# Side-chain recognition in a minibinder for a pterin diphosphokinase

The target is 2-amino-4-hydroxy-6-hydroxymethyldihydropteridine diphosphokinase from Actinomycetota.

Target sequence: MTAAVLALGANLGDAKAALRGAVVALAQTPGIAVLDASPVFETDPVGGPDQPVYVNAIVLVDTSLEPYELLARANAIEAEWHRTREVRWGPRTLDIDIIDIDGFVSNDERLTIPHPRAHERGFVLLPWLTVDPAAVIRGKAVVEYVREVDVAGVRMLEPRLDLVDNT

Starting binder sequence: RSRSEYLKIILSLAEQLAELKEEKKNKKSIEKLKKLFKEMLLVFWSPPSKKTKDELEDFIKLLRIEIKKVKKEN

In silico complex, binder last:
């Protein structure tokens, strides 16, 4: 079993169905165990108030899948969501990005690990810090990236939306 | 304390936790610290109130104590 970090993204209007559905699909996959997830965060719209609000979360998994098998499963979950929803410009997408796979490095354009831009994205870094305050990517602590990135437009969704049960 | 001041304290504590993990301190102790940190961050991200401010101060005190304990481990 290998630890991996996944970033989930969706439009606010579909967030509960899209994000919880993605976590269920991941957890039901033989060879994937969902270890934890951050609460859902929202980010100020890019391009003004006419743009859809995006929400993001980090999901921590343990997996026996090979890296490209994990990618294929993530793509399949995205595709199933897309097929069961009408596709319109913008607001009804689900995105599952692989941010990091422990012990694996790839510069392949189809699967770049660590993710090439995660360390620049407040909507990845803040949920990640919340679920794992000791996280490291690219040899540098996530907390250090949080100091360098503008996070002013990223906030926890209210009311709080949790993707996994905690005890 | 202001929200900006709390964030500075939180990031300083997160750095100390990352250092302890890099030093390969006891895994069970590190997981305990991570759980406490997650609870603190959930309070920090909650709507501000007198109650949440008091809870945040309590978590900061607890984390400082627990981090010191782990630093003393082999």
């Amino acid at each position: 079993m290998t630890a991996a970090v996944l970033a989930l993204g969706a439009n606010l209007g579909d967030a509960k169905a899209a994000l919880r559905g993605a976590v269920v699909a991941l957890a039901q996959t033989p060879g994937i165990a969902v270890l934890d997830a951050s609460p859902v965060f929202e980010t100020d719209p890019v391009g003004g108030p006419d743009q859809p609000v995006y929400v993001n979360a980090i999901v921590l998994v343990d997996t026996s899948l090979e890296p490209y098998e994990l990618l294929a499963r993530a793509n399949a979950i995205e595709a199933e969501w897309h097929r069961t929803r009408e596709v319109r410009w913008g607001p009804r997408t689900l995105d599952i990005d692989i941010i990091d796979i422990d012990g694996f490095v790839s510069n392949d354009e189809r699967l770049t690990i660590p993710h090439p831009r995660a360390h620049e994205r407040g909507f990845v870094l803040l949920p990640w810090l919340t679920v794992d305050p000791a996280a490291v990517i690219r040899g540098k602590a996530v907390v250090e990236y949080v100091r360098e990135v503008d996070v002013a437009g990223v906030r926890m969704l209210e009311p709080r939306l949790d993707l996994v049960d905690n005890t | 304390r202001s929200r900006s001041e709390y964030l500075k304290i939180i990031l300083s504590l997160a750095e100390q936790l990352a250092e302890l993990k890099e030093e390969k301190k006891n895994k069970k102790s590190i997981e305990k610290l991570k759980k406490l940190f997650k609870e603190m961050l959930l309070v920090f991200w909650s709507p501000p109130s007198k109650k949440t401010k008091d809870e945040l101060e309590d978590f900061i005190k607890l984390l400082r104590i627990e981090i010191k304990k782990v630093k003393k481990e082999n």

All structures and binding changes are computed rather than measured, reflecting how a structure prediction model rates each variant's interface.

## The facing surfaces of the first two helices

Replacing binder alanine 14 with lysine is disfavored by the calculation, so the starting design stays. In the first helix, Ala14 rests against target Val143, whereas the lysine variant cannot be placed reliably. A long, charged side chain probably fits poorly where a methyl group meets a nonpolar surface.

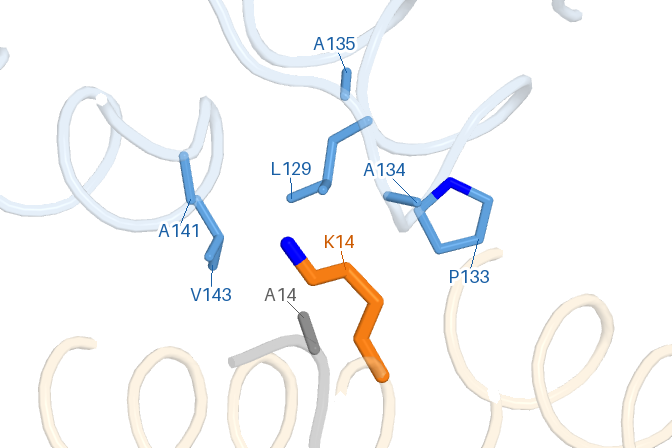
Alanine 14 to lysine is shown near target Pro133 and Val143, with the old side chain gray, the new one orange and target residues blue. Throughout, dashed lines are the polar contacts of just the one model drawn; a bond that most other predictions lack is treated as absent in the text.

Leucine 42 to isoleucine, in the second helix, is predicted to bind better and gives the best design so far. Isoleucine keeps leucine's contacts with target Pro39 and Arg160 and adds Met156, suggesting that its branching suits this setting. Elsewhere, binder Ala14 reaches target Pro133, while binder Leu11 loses a backbone hydrogen bond to target Arg147.

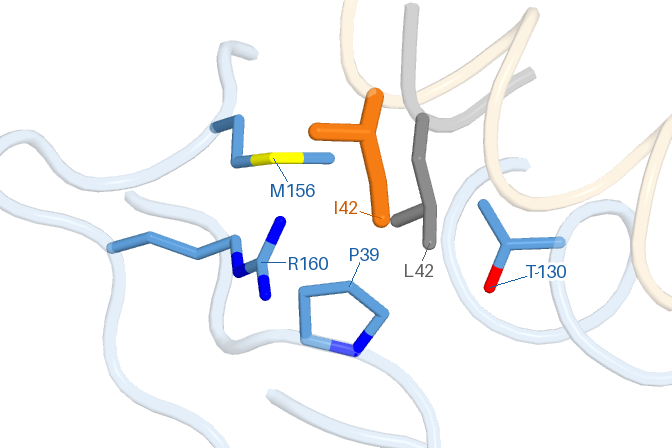
Leucine 42 to isoleucine appears beside target Pro39, Met156 and Arg160.

Next door, leucine 41 to methionine outperforms by a wide margin in silico and is carried forward. Leucine touches target Leu129 and Thr130, methionine only Thr130, so its own contacts do not explain the gain. Its flexible chain may let neighbors resettle: binder Lys38 meets target Val131, and binder Ile42 trades target Arg160 for Pro159.

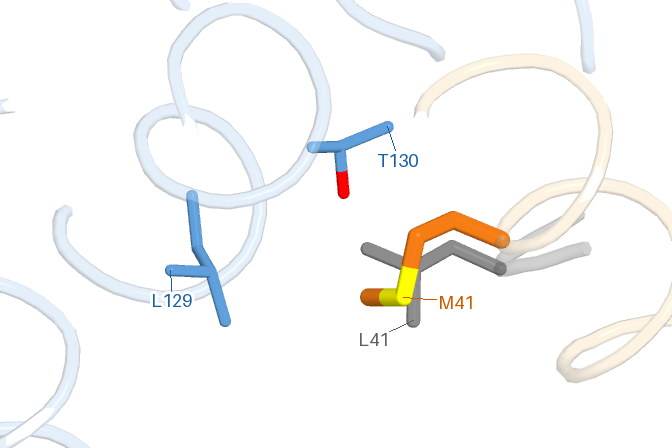
Leucine 41 to methionine is drawn with target Leu129 and Thr130.

Changing lysine 21 to leucine is predicted to be very harmful. Lys21, in the first helix, lies against target Ala134, and the variant has no dependable bound arrangement. Lysine's reach or solvent-friendly tip may matter, but the contacts leave the cause open.

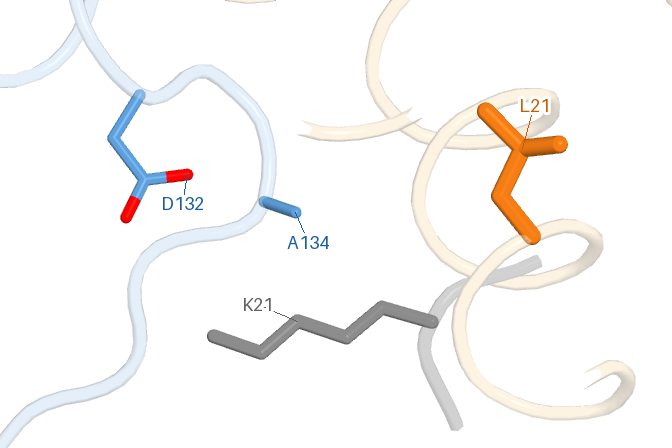
Lysine 21 to leucine is overlaid on the earlier design's pose, near target Asp132 and Ala134.

A variant combining leucine 11 to valine, leucine 17 to glycine and glutamate 39 to arginine is far inferior by the score. Val11 still touches target Val143 and Arg147, but Gly17 gives up target Pro133, and Arg39 forfeits a salt bridge to target Arg160. The salt bridge from binder Lys34 to target Asp132 also disappears. Glycine's tendency to loosen helices and the charge reversal could both contribute, though neither is isolated.

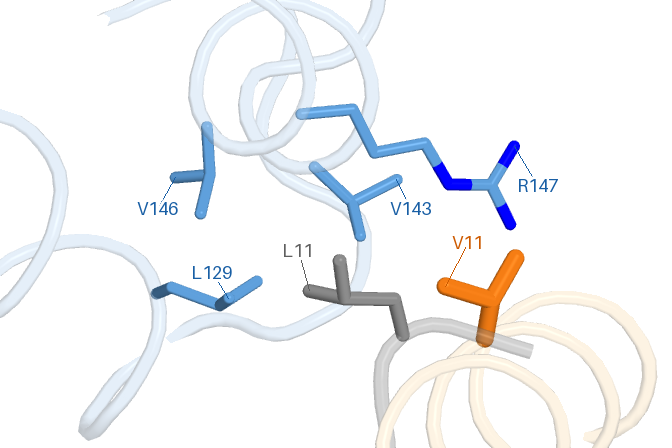
Leucine 11 to valine is shown with target Val143, Val146 and Arg147.

Returning isoleucine 42 to leucine is favored by the calculation and becomes the best design so far. The side chain keeps target Met156 and exchanges Pro39 and Pro159 for Arg160. Since the opposite replacement is favored beside binder Leu41, the preference appears to depend on the neighbor, now Met41. Binder Glu39 loses its salt bridge here too, suggesting that this pairing is dispensable.

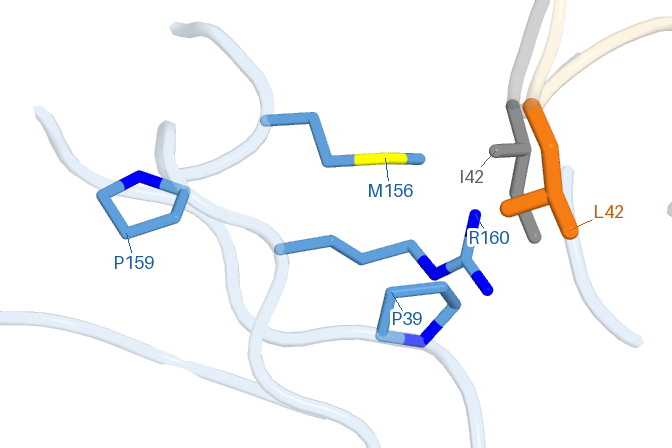
Isoleucine 42 to leucine appears among target Pro39, Met156, Pro159 and Arg160.

## Around the target loop at Pro133 and Ala134

With alanine 14 changed to glutamine, the design is predicted to bind far worse. Ala14 now nestles against target Pro133 and Val143, and glutamine, like lysine, leaves the binder's placement uncertain. Because glutamine is neutral, size or polarity is a likelier shared problem than charge alone.

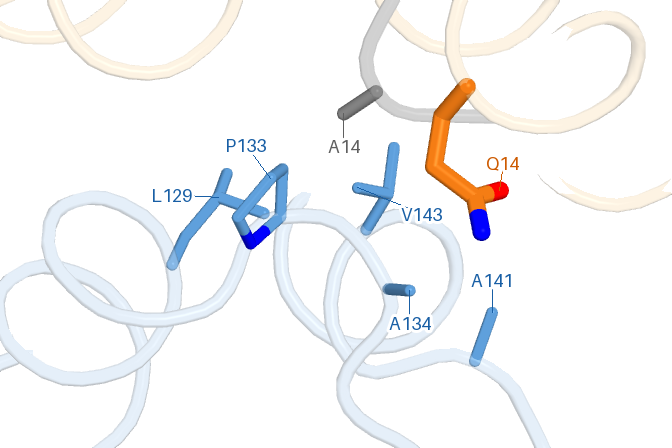
Alanine 14 to glutamine is drawn near target Pro133, Ala134 and Val143.

Phenylalanine 37 to asparagine, in the binder's second helix, underperforms badly in silico. The aromatic ring spans target Leu129 and Pro133, while asparagine reaches only Pro133. A small amide seems a poor cover for this nonpolar patch, even though binder Met41 picks up contact with target Leu129.

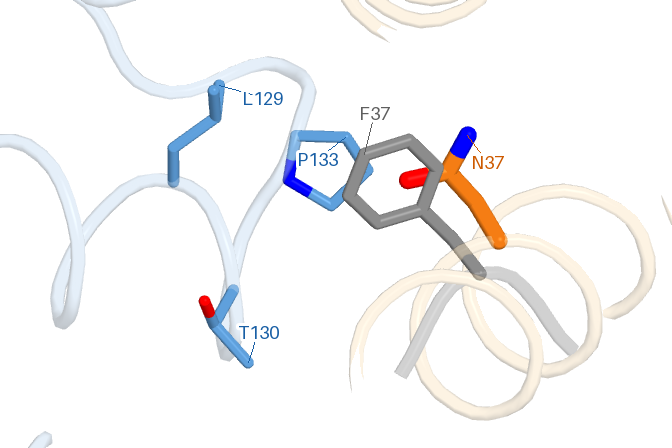
Phenylalanine 37 to asparagine is shown with target Leu129, Thr130 and Pro133.

Replacing alanine 18 with phenylalanine leaves predicted binding about the same, and alanine stays. The ring keeps the contact with target Ala134 and extends to Val136 and Ala141. There appears to be room here, one helical turn from binder Ala14, but filling it brings no evident benefit.

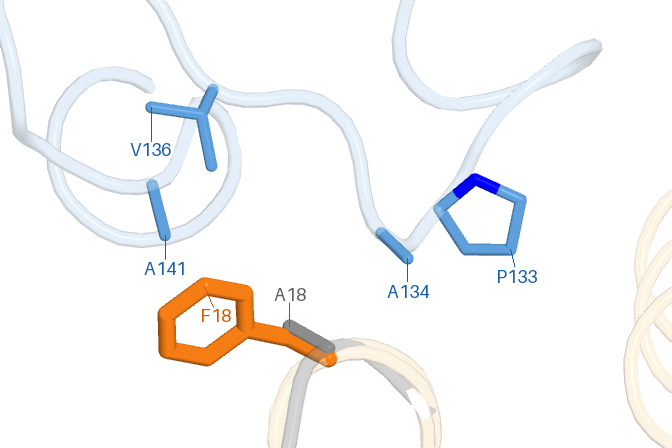
Alanine 18 to phenylalanine appears beside target Ala134, Val136 and Ala141.

Phenylalanine 37 to valine is strongly disfavored by the calculation. Like asparagine, valine holds target Pro133 but loses Leu129, and binder Ala14 and Lys21 lose their contacts with the target loop. Nonpolar character alone therefore seems insufficient; the ring's size and reach probably matter.

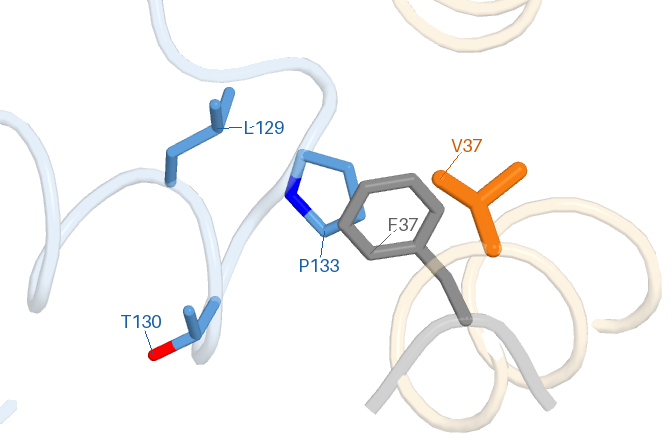
Phenylalanine 37 to valine is drawn with target Leu129, Thr130 and Pro133.

## The flanks and the outer surface

Together, leucine 7 to phenylalanine, leucine 17 to isoleucine and leucine 42 to glutamate are superior by the score, and all are carried forward. Leu7 has no stable partner, whereas Phe7 reaches target Leu126, Val146 and Val151. Ile17 retains target Pro133. Glu42 stays against target Arg160 but loses Met156 and approaches the like-charged Asp162. The new nonpolar contacts are a plausible source of the gain, although no variant separates these replacements.

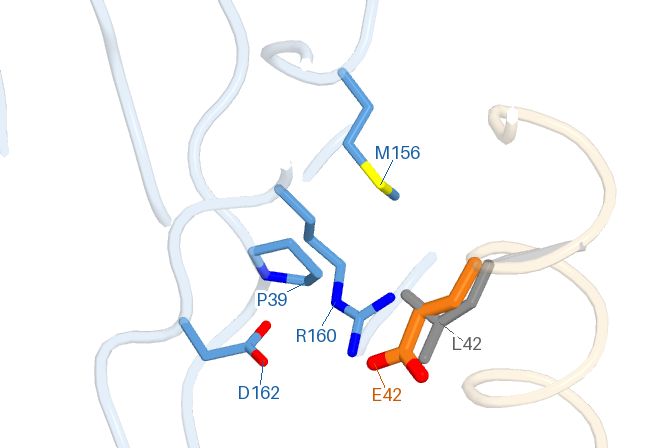
Leucine 42 to glutamate is shown near target Met156, Arg160 and Asp162.

Changing binder lysine 38 to glutamine is predicted to be harmful. Lysine forms a salt bridge with target Asp36 and a hydrogen bond to the backbone of target Ala37. Shorter and uncharged, glutamine only grazes these residues and target Pro39 and Thr130, apparently offering little in exchange.

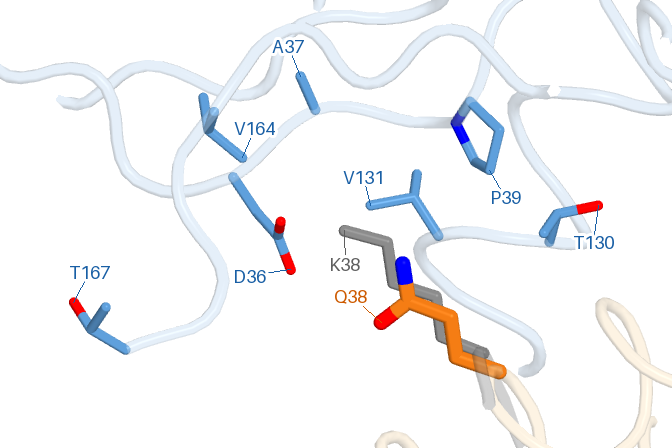
Lysine 38 to glutamine appears with target Asp36, Ala37, Pro39 and Thr130.

Glutamate 66 to asparagine makes no appreciable difference in silico and is not retained. Neither side chain holds a contact with the target from this position in the third helix, which probably explains the indifference.

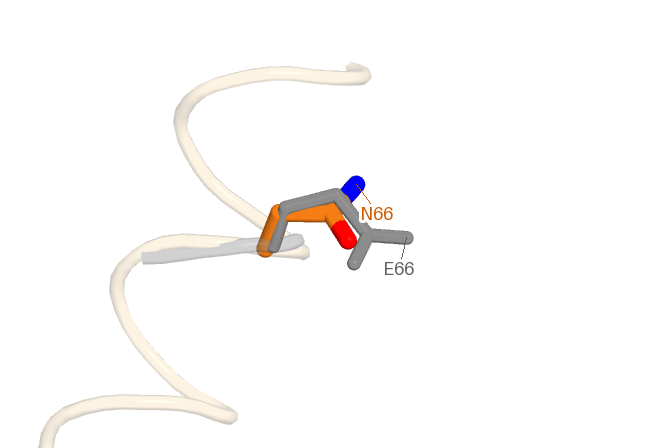
Glutamate 66 to asparagine is shown with no target residue close enough to draw.

## Opposite the target's charged side chains

Replacing glutamate 15 with serine is predicted to be harmless, though glutamate stays. The salt bridge to target Arg147 becomes a hydrogen bond, and binder Leu11 gains a backbone hydrogen bond to the same arginine. These may compensate for the lost charge pair.

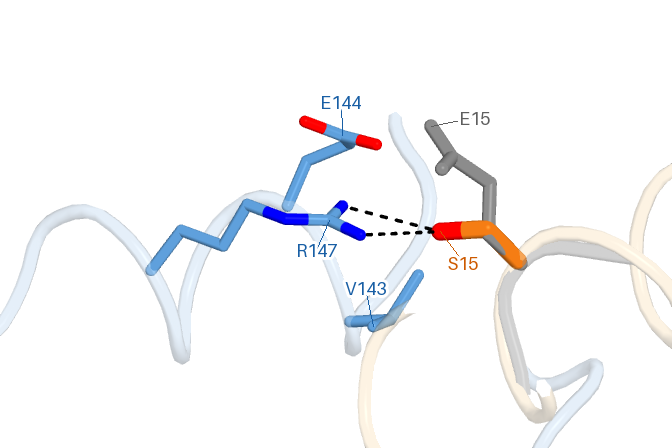
Glutamate 15 to serine is drawn with target Val143, Glu144 and Arg147.

The combination of asparagine 26 to proline, lysine 38 to phenylalanine and tryptophan 45 to tyrosine scores about level with the best design so far and is set aside. Binder loop position 26 has no lasting target contact either way, and Tyr45 preserves tryptophan's contacts with target Phe41, Arg155 and Met156. Binder Phe38 loses lysine's polar bonds but lies against target Ser38, Pro39, Thr130 and Val131, perhaps supplying the compensation that glutamine lacks.

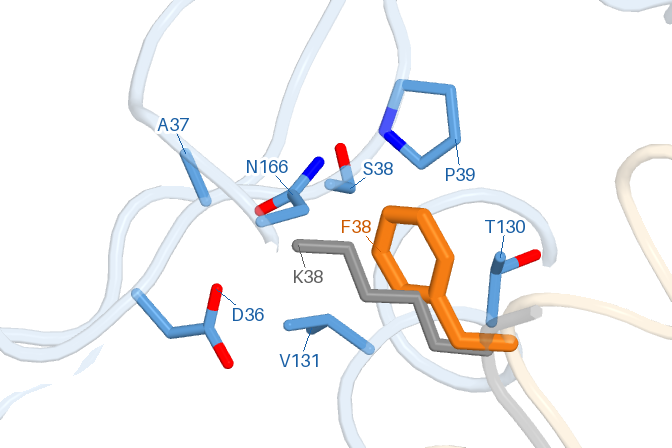
Lysine 38 to phenylalanine appears among target Ser38, Pro39, Thr130 and Val131.

Another variant joins glutamate 15 to serine, alanine 18 to valine and lysine 38 to phenylalanine; predicted binding is essentially unchanged, and none is kept. Ser15 again hydrogen-bonds to target Arg147, and Val18 adds target Ala141 to its Ala134 contact. Binder Phe38 covers target Pro39, Thr130 and Val131, again suggesting that surface contact can stand in for lysine's bonds.

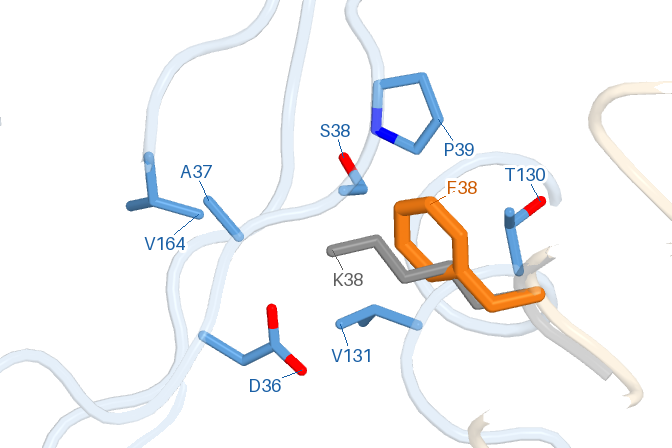
Lysine 38 to phenylalanine is shown near target Asp36, Pro39, Thr130 and Val131.

Glutamate 15 to tryptophan is about neutral by the score and is not adopted. The ring leans on target Val143 and Glu144 in place of the salt bridge to Arg147. With both serine and tryptophan tolerated, this position appears undemanding.

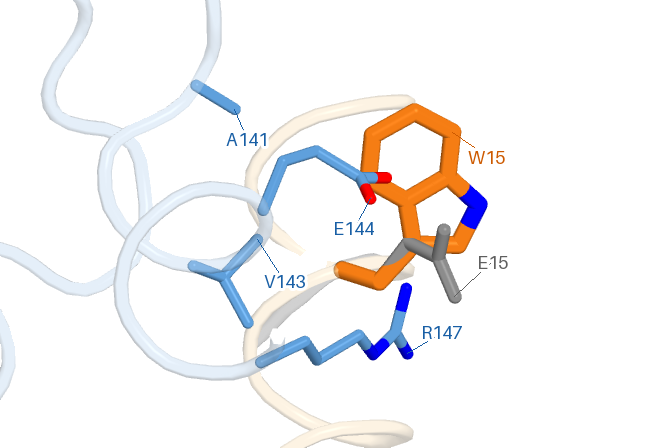
Glutamate 15 to tryptophan is drawn beside target Val143, Glu144 and Arg147.

With lysine 34 changed to leucine, the binder is predicted to bind much worse. From the second helix, Lys34 lies along target Asp132 and Pro133 and forms a salt bridge with the aspartate. Leucine keeps only Pro133, so the lost charge pairing is a likely cause.

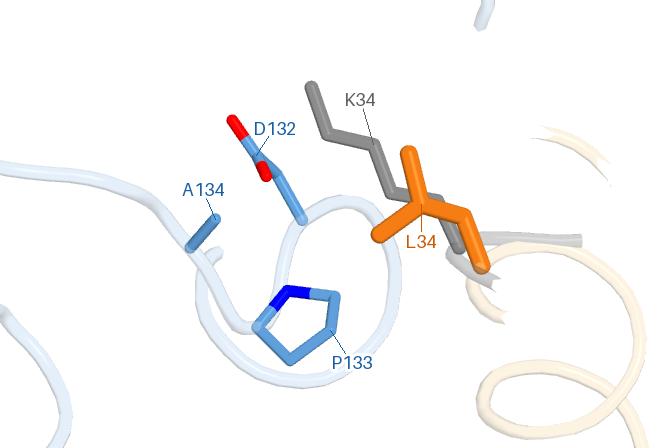
Lysine 34 to leucine appears with target Asp132, Pro133 and Ala134.

## The interface as a whole

The best design overall carries leucine 7 to phenylalanine, leucine 17 to isoleucine, leucine 41 to methionine and leucine 42 to glutamate. It is predicted to bind far better than the start, with a confidently modelled interface.

Final binder sequence: RSRSEYFKIILSLAEQIAELKEEKKNKKSIEKLKKLFKEMMEVFWSPPSKKTKDELEDFIKLLRIEIKKVKKEN

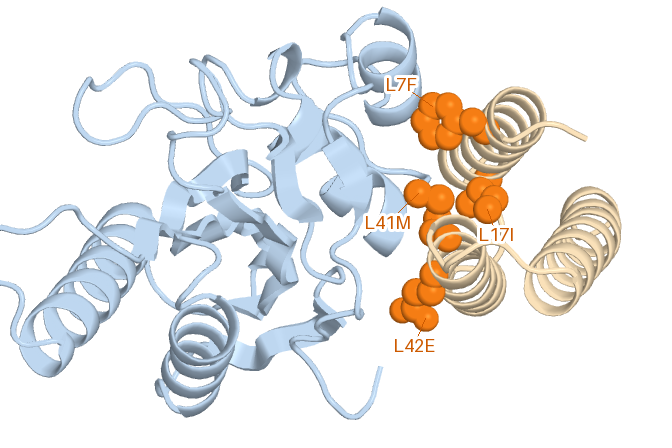
The final complex shows the target in pale blue and the binder in pale orange, with side chains that differ from the start as orange spheres.

The predictions favor a binder that fits closely around the target loop from Asp132 to Ala134. On the binder, that means a small alanine at 14, a large nonpolar ring at 37 and lysines at 21 and 34, with methionine preferred to leucine at 41. Phe7 and Ile17 are supported only as a group with Glu42, and an aromatic residue at 45 covers target Phe41 and Met156. Binder position 38 favors lysine over glutamine, though phenylalanine is tolerated in combinations. Positions 15 and 18 accept varied side chains, while the choice at 42 seems to depend on context.

The calculations argue against long polar side chains at binder position 14, small ones at 37 and leucine at 21 or 34. Glycine at 17 and arginine at 39 also merit caution, although they are disfavored only together with valine at 11.